A lone histidine sits among lysines and small hydrophobic side chains on one helical face of an HPt domain-containing protein from Bacteroidota. That face was the target for the nanobody variants compared here.

Target sequence: MDDKNNLIDLTYLNEISDGSNELIHDLIHLFFVQIPEYQAALNDLHDKKDWFNLGRMAHKAKAAILMVGMQELAQELKKLEENAKEEKNIHEYKEIIVKFVRDSNAAIKELQEIKNKL

Starting nanobody: QVQLQESGGGLVQAGGSLRLSCAASGSLDSVLFMGWYRQAPGKEREFVAAILAVGSLTYRDSVKGRFTISRDNAKNTVYLQMNSLKPEDTAVYYCAALLQSDNGLRLYWGQGTQVTVSS

Predicted complex (target, then binder):
């Protein structure tokens, strides 16, 4: 497994942590707690065709993704959020959710290695 | 835009207590964390305490058990209750908030409030 895939950009985490290992550890832990919940919620809301709440959950997931610097995935979530608000391009939603699950799982692995080295 | 205004600082004897407040104005829809940092003369700014988006709390080790962070959502205000104050706690205390905007994250800072703990 290649731990050097560099999905993560630590710029924001380092800036807000400002030298506090306690804060960066807890922010990374928050990511670990939130991401599985977002993954489950996005899939469930898509299955129920609840587009309004799907967009709201994409907004929350985007915040977590931005915090760890994953800009490309954040743009996909922004697209999902905006399209779901207008119920446009519904056939594309599942693909974005699949990408989110895959990439955020990879991000969790990368962040675990980063956290262990702090 | 978001503006943060601290209050509650002052001069207190060692062992005493103070409560800091940070009132936020503007849109808070996408707050990821709110918290407190401090900076003593000649030292770098350091993290003190934060409330993260899901309500979890984080403290600097040196203030655990003495400081308590809390939030009043109806007033959009975060508090730092500081008990058992020591001269080492003397610093300017800054409120900070991390918010999601349309195109990224933005970290906002207050102007600071002075806390002075005398022996």

All structures were predicted, and every statement about binding was inferred from them, with nothing measured. Residues are numbered sequentially along each chain, not by an antibody scheme. Each trial mutated the best nanobody so far, called the reference, and was compared with it.

## Trial 1: Neighbors in CDR1

L32V/F33S weakened predicted binding. Binder L32 had rested on target A63 and M67, while F33 grazed target I16. Both mutations removed hydrophobic bulk, a plausible cost, but the variant could not be placed reliably enough to read its contacts.

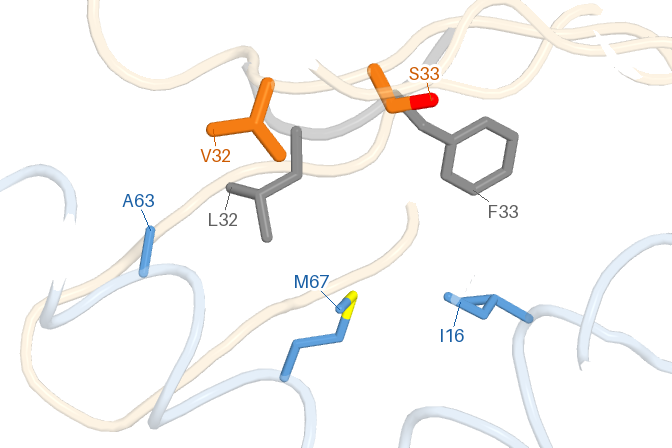
L32V/F33S overlaid on the reference pose, with old side chains in gray, new ones in orange and target I16, A63 and M67 in blue. The close-ups each come from a single predicted structure, whose polar contacts are dashed; a bond that most other predictions lack is treated as absent in the text.

## Trial 2: Three CDR3 leucines

With L98W/L105I/L107W, predicted affinity fell. Binder L98 and L107 had covered target I16, and L105 lay against target Y12, L66 and M67. Two tryptophans may have overfilled this patch, though the variant's pose was too uncertain to tell.

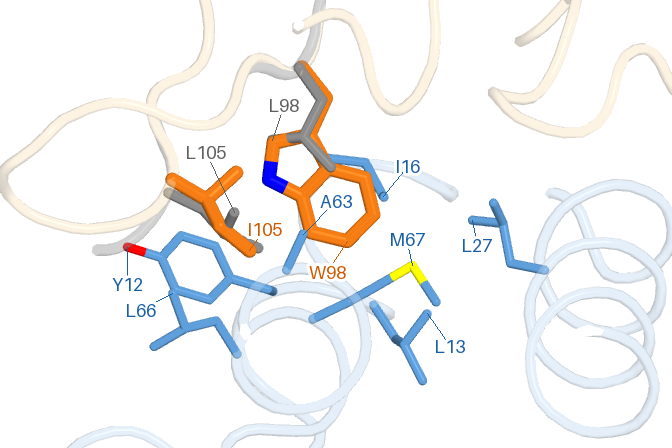
L98W and L105I overlaid on the reference pose, near target Y12, I16, L66 and M67.

## Trial 3: CDR1 and CDR2 together

S30V/F33I/V54G was predicted to bind far better and became the reference. Binder S30 had hydrogen-bonded to target H59. V30 instead settled against target K60 and A63, and binder D29 took over the histidine bond. I33 contacted target I16 and L27, while G54 gave up the valine's contacts with target L30 and Q34. Adding nonpolar contact while keeping H59 paired may have helped, but no mutation was tested alone.

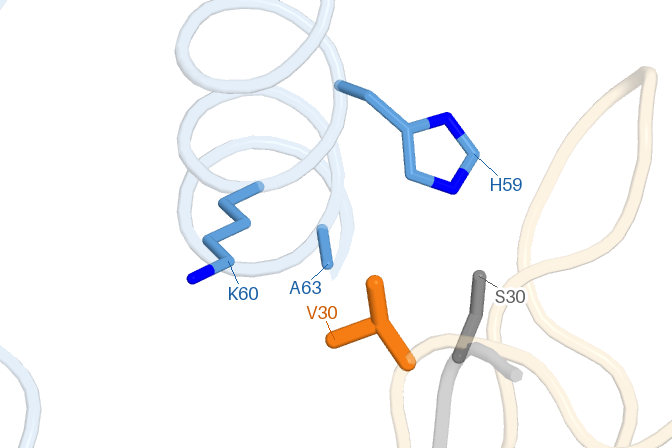
S30V beside target H59, K60 and A63.

## Trial 4: Lysine at 58

T58K made predicted binding much weaker. The threonine had hydrogen-bonded to target D26 and fitted against E22 and L23 on the same helix. Lysine formed a salt bridge with D26 but lost the other two contacts, suggesting that a compact fit mattered more here than pairing charges.

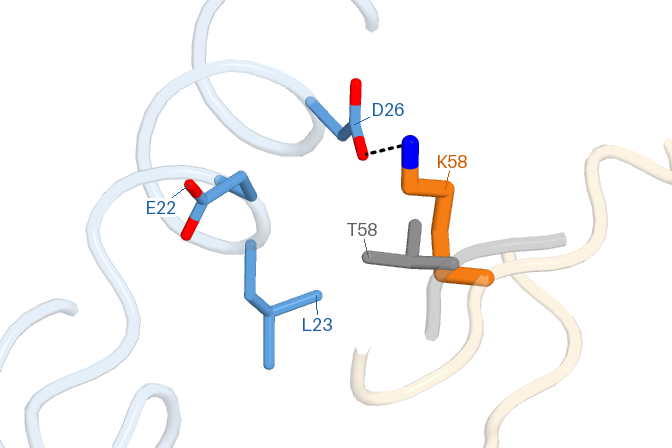
T58K with target E22, L23 and D26.

## Trial 5: Two glutamines

Predicted affinity fell sharply with V30Q/D102Q. Q30 left target K60 and hydrogen-bonded to target H59 and K62, the pose shifted, and binder D29 lost its hold on H59. Q102 dropped the aspartate's faint contacts with target K62 and K78. The new hydrogen bonds may have displaced a more useful arrangement.

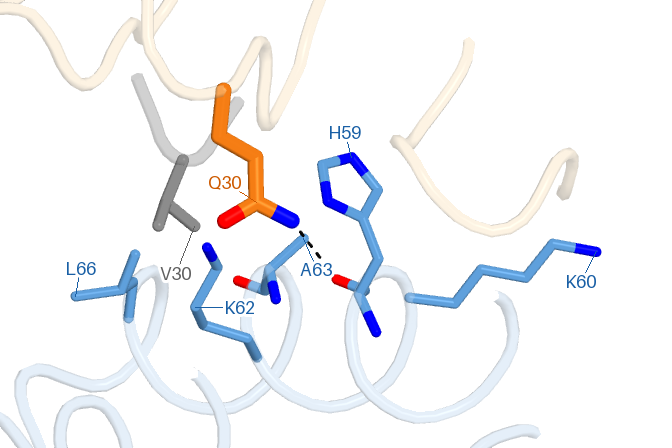
V30Q near target H59, K60, K62 and A63, with the old binder overlaid on the new pose.

## Trial 6: Positions 100 and 102

Q100I/D102Q was predicted to bind far worse, and no dependable pose emerged. Binder Q100 had hydrogen-bonded to the side chain and backbone of target H59, which an isoleucine side chain cannot do. Removing D102's charge near two target lysines could also have contributed.

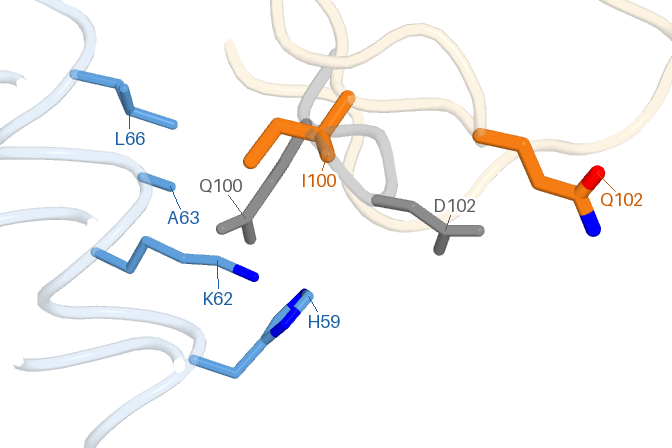
Q100I/D102Q with target H59, K62, A63 and L66.

## Trial 7: Three tyrosines

For V30Y/D102Y/L105Y, predicted binding was much weaker. Binder V30 had fitted against target K60 and A63, and L105 against target Y12, L66 and M67, while D102 was peripheral. The rings may have been too large, but without a trustworthy pose that remained a guess.

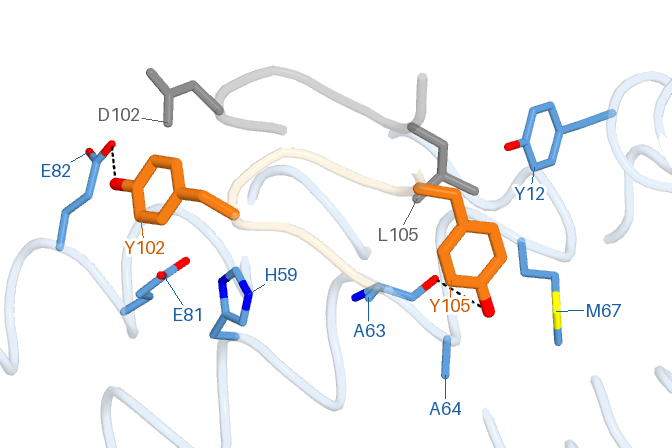
L105Y and D102Y among target Y12, H59, M67, E81 and E82.

## Trial 8: Alanine at 30, leucine at 100

V30A/Q100L lowered predicted affinity. A30 hardly reached target A63, where valine had met both that residue and K60. L100 still lay against target H59, K62 and A63 but lacked glutamine's hydrogen bonds, and binder N103 lost its bond to target K78. Any of these losses could have mattered.

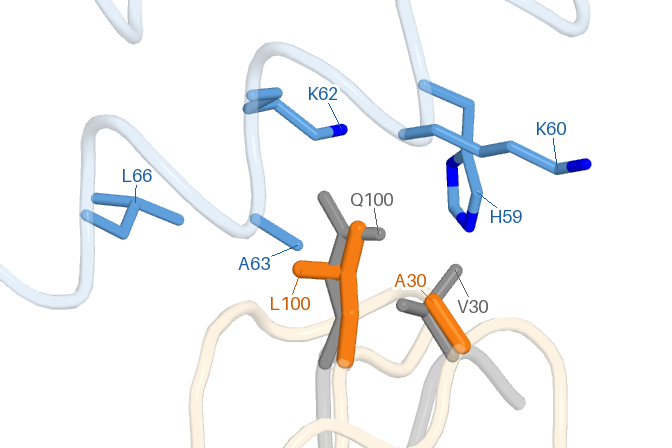
V30A/Q100L beside target H59, K60, K62 and A63.

## Trial 9: Lysine and tryptophan in CDR3

Q100K/G104W brought a large fall in predicted affinity and left the pose unresolved. The lysine replaced a hydrogen-bond partner of target H59 with a positive charge near target K62. Tryptophan added bulk where glycine had only brushed target L66. Repulsion and loop strain were both possible causes.

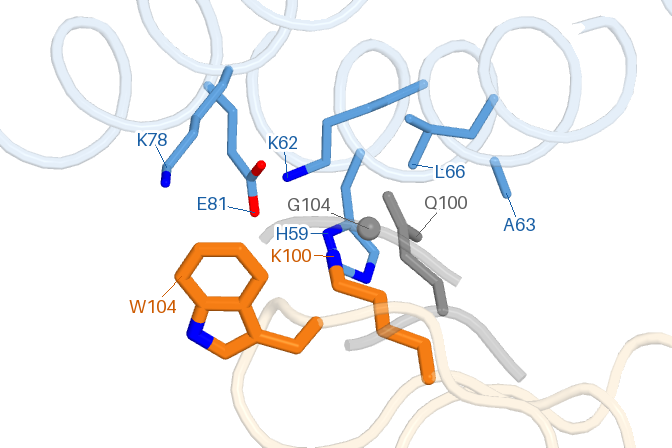
Q100K/G104W overlaid on the reference pose, near target H59, K62, L66 and K78.

## Trial 10: Aspartate at 30, tyrosine at 58

The V30D/T58Y variant was predicted to bind much worse. D30 traded valine's packing for a hydrogen bond to target H59, and binder D29 lost that partner. Y58 touched target D26 and L30 but lacked threonine's hydrogen bond to D26. The pose also moved, taking binder L32 off target M67.

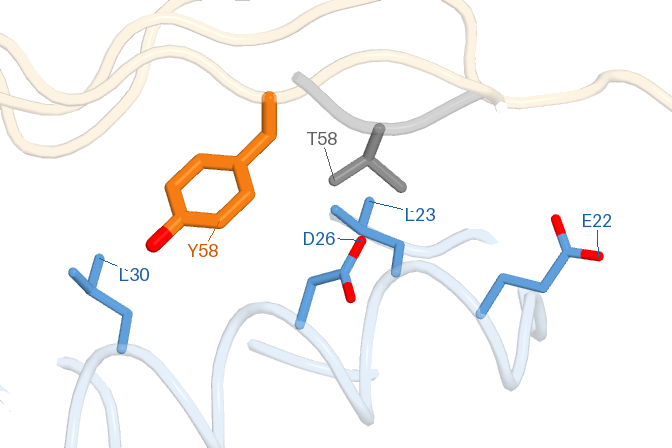
T58Y with target E22, L23, D26 and L30.

## Trial 11: One mutation in each CDR

V30I/L57F/G104L left predicted binding about the same, so the reference stayed. I30 kept valine's contacts and added target H59, consistent with room for a similar branched side chain. Binder positions 57 and 104 still only skimmed target D26 and L66, respectively. Elsewhere, binder L32 lost contact with target M67, and N103 its bond to target K78.

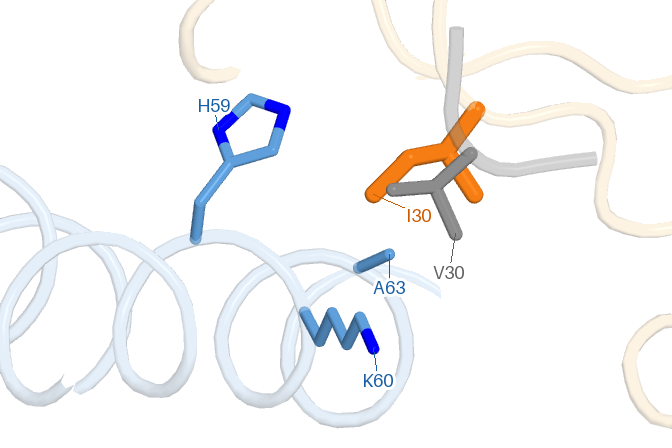
V30I beside target H59, K60 and A63.

## Trial 12: Positions 52, 100 and 104

Predicted binding was far weaker with L52M/Q100D/G104V. D100 exchanged the hydrogen bonds to target H59 for a salt bridge with target K62, and binder D102 gained another with target K78. M52 slid from target D26 toward L30, and V104 had no stable partner. In the shifted pose, binder D29 left H59 and V30 left target A63, losses the salt bridges apparently did not repay.

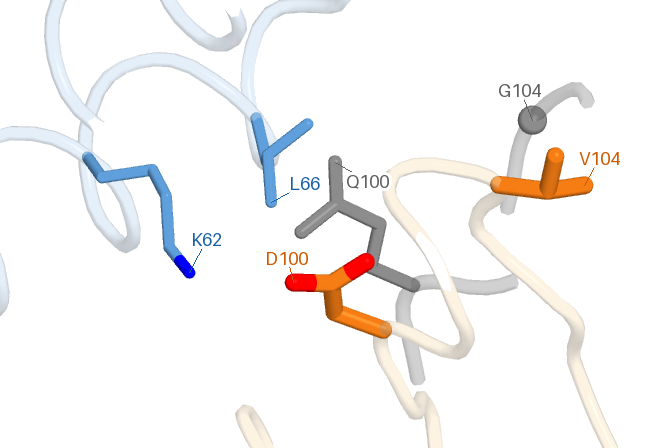
Q100D and G104V near target K62 and L66, with the old binder overlaid on the new pose.

## Trial 13: Methionine and glycine in CDR3

With Q100M/D102G, predicted affinity rose, and both mutations were carried forward. M100 gave up the hydrogen bonds to target H59 and lay along target K62, A63 and L66. G102 made little contact, binder N103 switched its hydrogen bond from target K78 to K62, and binder A53 and L98 gained contacts with target L30 and Y12, respectively. Flexible, unbranched methionine may suit this surface better than leucine or isoleucine, though each came with another mutation.

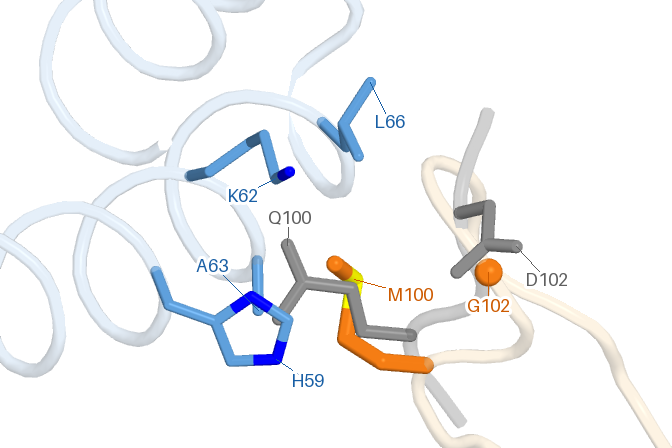
Q100M/D102G with target H59, K62, A63 and L66.

## Trial 14: Asparagine at 30, aspartate at 103

V30N/N103D weakened predicted binding greatly. Like glutamine and aspartate before it, N30 bonded to target H59 while binder D29 lost its contact there, and valine's packing disappeared. D103 formed a salt bridge with target K78 but gave up the hydrogen bond to target K62. The recurring pattern cast suspicion on position 30 without isolating it.

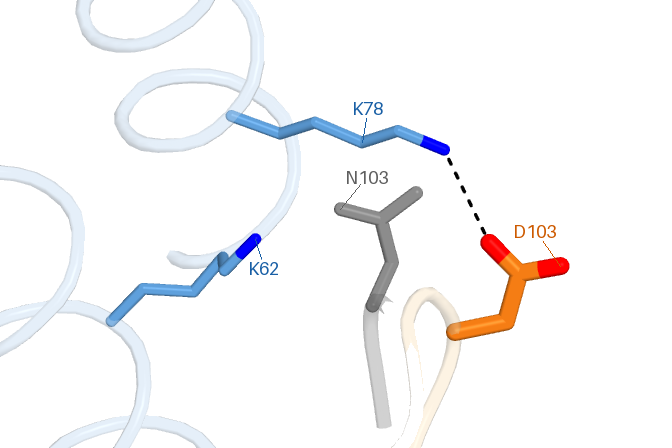
N103D with target K62 and K78.

## Trial 15: Positions 32, 52 and 59

L32T/L52D/Y59F was predicted to bind far worse, with no reliable placement on the target. Binder L52 had rested on target D26 and L27, so an aspartate there would probably face both a like charge and a hydrophobic side chain. T32 shortened the residue covering target A63 and M67, while binder Y59 had scarcely met target E22.

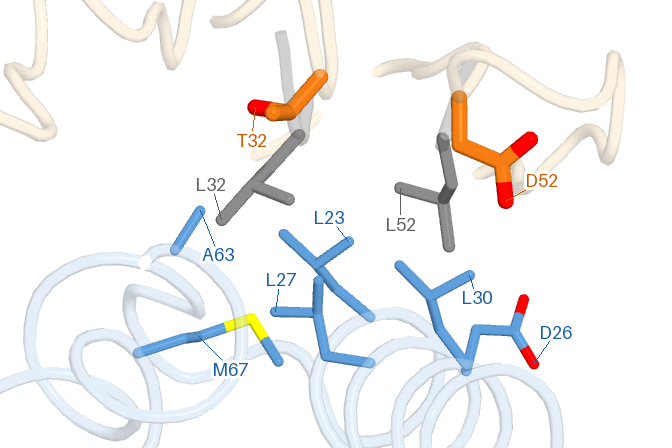
L52D and L32T overlaid on the reference pose, near target D26, L27, A63 and M67.

## Trial 16: Glutamine at 32

L32Q strengthened predicted binding and joined the reference. Glutamine kept leucine's contacts with target A63 and M67 and added a hydrogen bond to target Q34, although binder L52 slipped off target L27. This single mutation owned the gain, probably because its amide reached a polar partner at the edge of a hydrophobic patch.

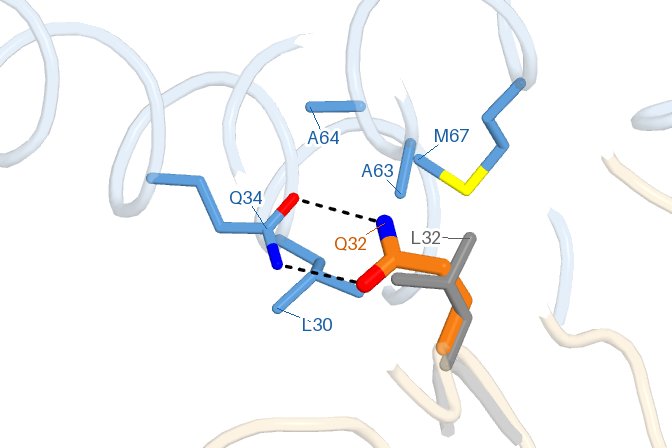
L32Q with target Q34, A63 and M67.

## Trial 17: Rings at 33 and 103

I33F/N103H was predicted to bind better and became the reference. I33 had by then been resting on target L23, whereas the restored phenylalanine met target L27, as did binder L52 once more. H103 kept asparagine's hydrogen bond to target K62 and contact with K78, and added a bond to target E82. Histidine can donate and accept hydrogen bonds, which may suit this mix of charges, but either mutation could explain the gain.

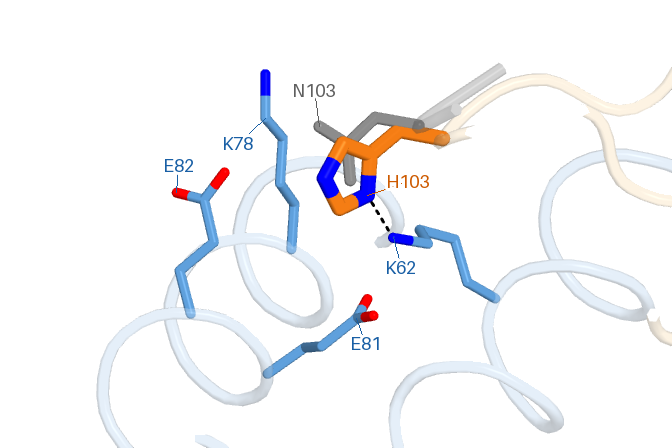
N103H among target K62, K78, E81 and E82.

## Trial 18: Positions 32, 100 and 103

Predicted affinity fell with Q32L/M100L/H103N. L32 touched target M67 but could not bond to target Q34, and N103 lost the bond to target E82. L100 met target H59 and A63, missing methionine's contacts with target K62 and L66. The result fitted the earlier preference for glutamine at 32, though the three effects could not be separated.

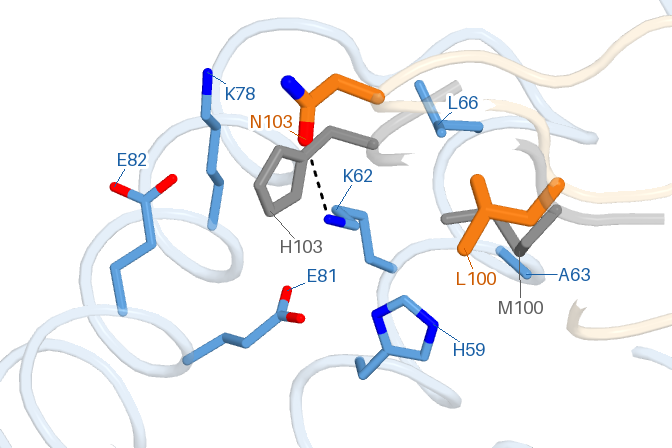
H103N and M100L with target H59, K62, L66, K78 and E82.

## Trial 19: Arginine at 33, tyrosine at 105

F33R/L105Y made predicted binding much weaker. Binder F33 had lain on target L27, and L105 among target Y12, L66 and M67. A buried charge or an oversized ring could have disrupted these hydrophobic contacts, but the pose was too uncertain to show either.

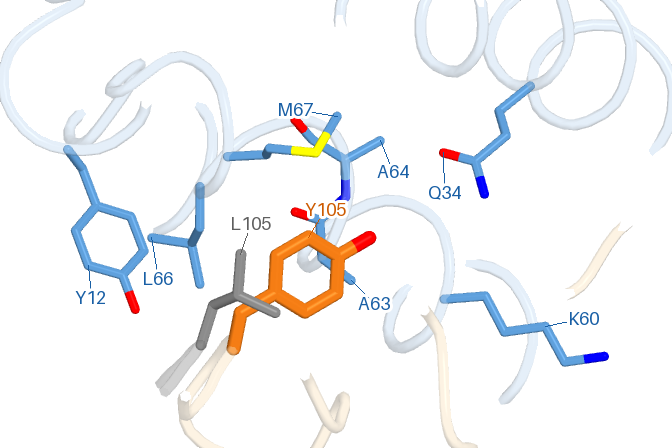
L105Y overlaid on the reference pose, near target Y12, L66 and M67.

## The best design and what the target wants

The best design overall came from trial 17 and was predicted to bind far better than the start. It carried S30V/L32Q/V54G/Q100M/D102G/N103H, with position 33 back at phenylalanine.

Final nanobody: QVQLQESGGGLVQAGGSLRLSCAASGSLDVVQFMGWYRQAPGKEREFVAAILAGGSLTYRDSVKGRFTISRDNAKNTVYLQMNSLKPEDTAVYYCAALLMSGHGLRLYWGQGTQVTVSS

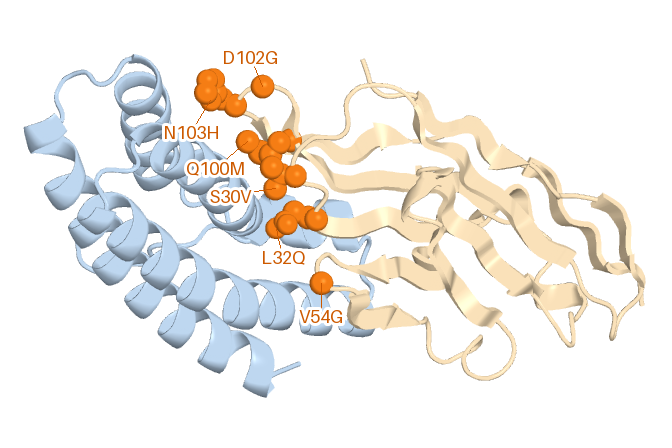
The final complex, with the target in pale blue, the binder in pale orange and side chains that differ from the start as orange spheres.

The predictions favored a hydrophobic center of moderate bulk. Binder L98, L105 and L107 covered the patch formed by target Y12, I16, L66 and M67, F33 and L52 met target L27, and M100 stretched across target K62, A63 and L66. At binder position 30 they favored valine and appeared to tolerate isoleucine, both of which left target H59 available to binder D29.

Around that center, the favored design made hydrogen bonds from Q32 to target Q34, from T58 to target D26 and from H103 to target K62 and E82. Framework residues Y37, R45, F47 and D61 also touched the target, but were never varied.

The predictions argued against polar side chains at binder position 30, long or bulky ones at 58, charges at 33, 52 or 100, and large aromatics in place of the CDR3 leucines. Most of those warnings came from combined mutations, so they are tentative for any one position. New salt bridges were not enough: all three variants that gained one were predicted to bind much worse, and each had also lost existing packing or hydrogen bonds.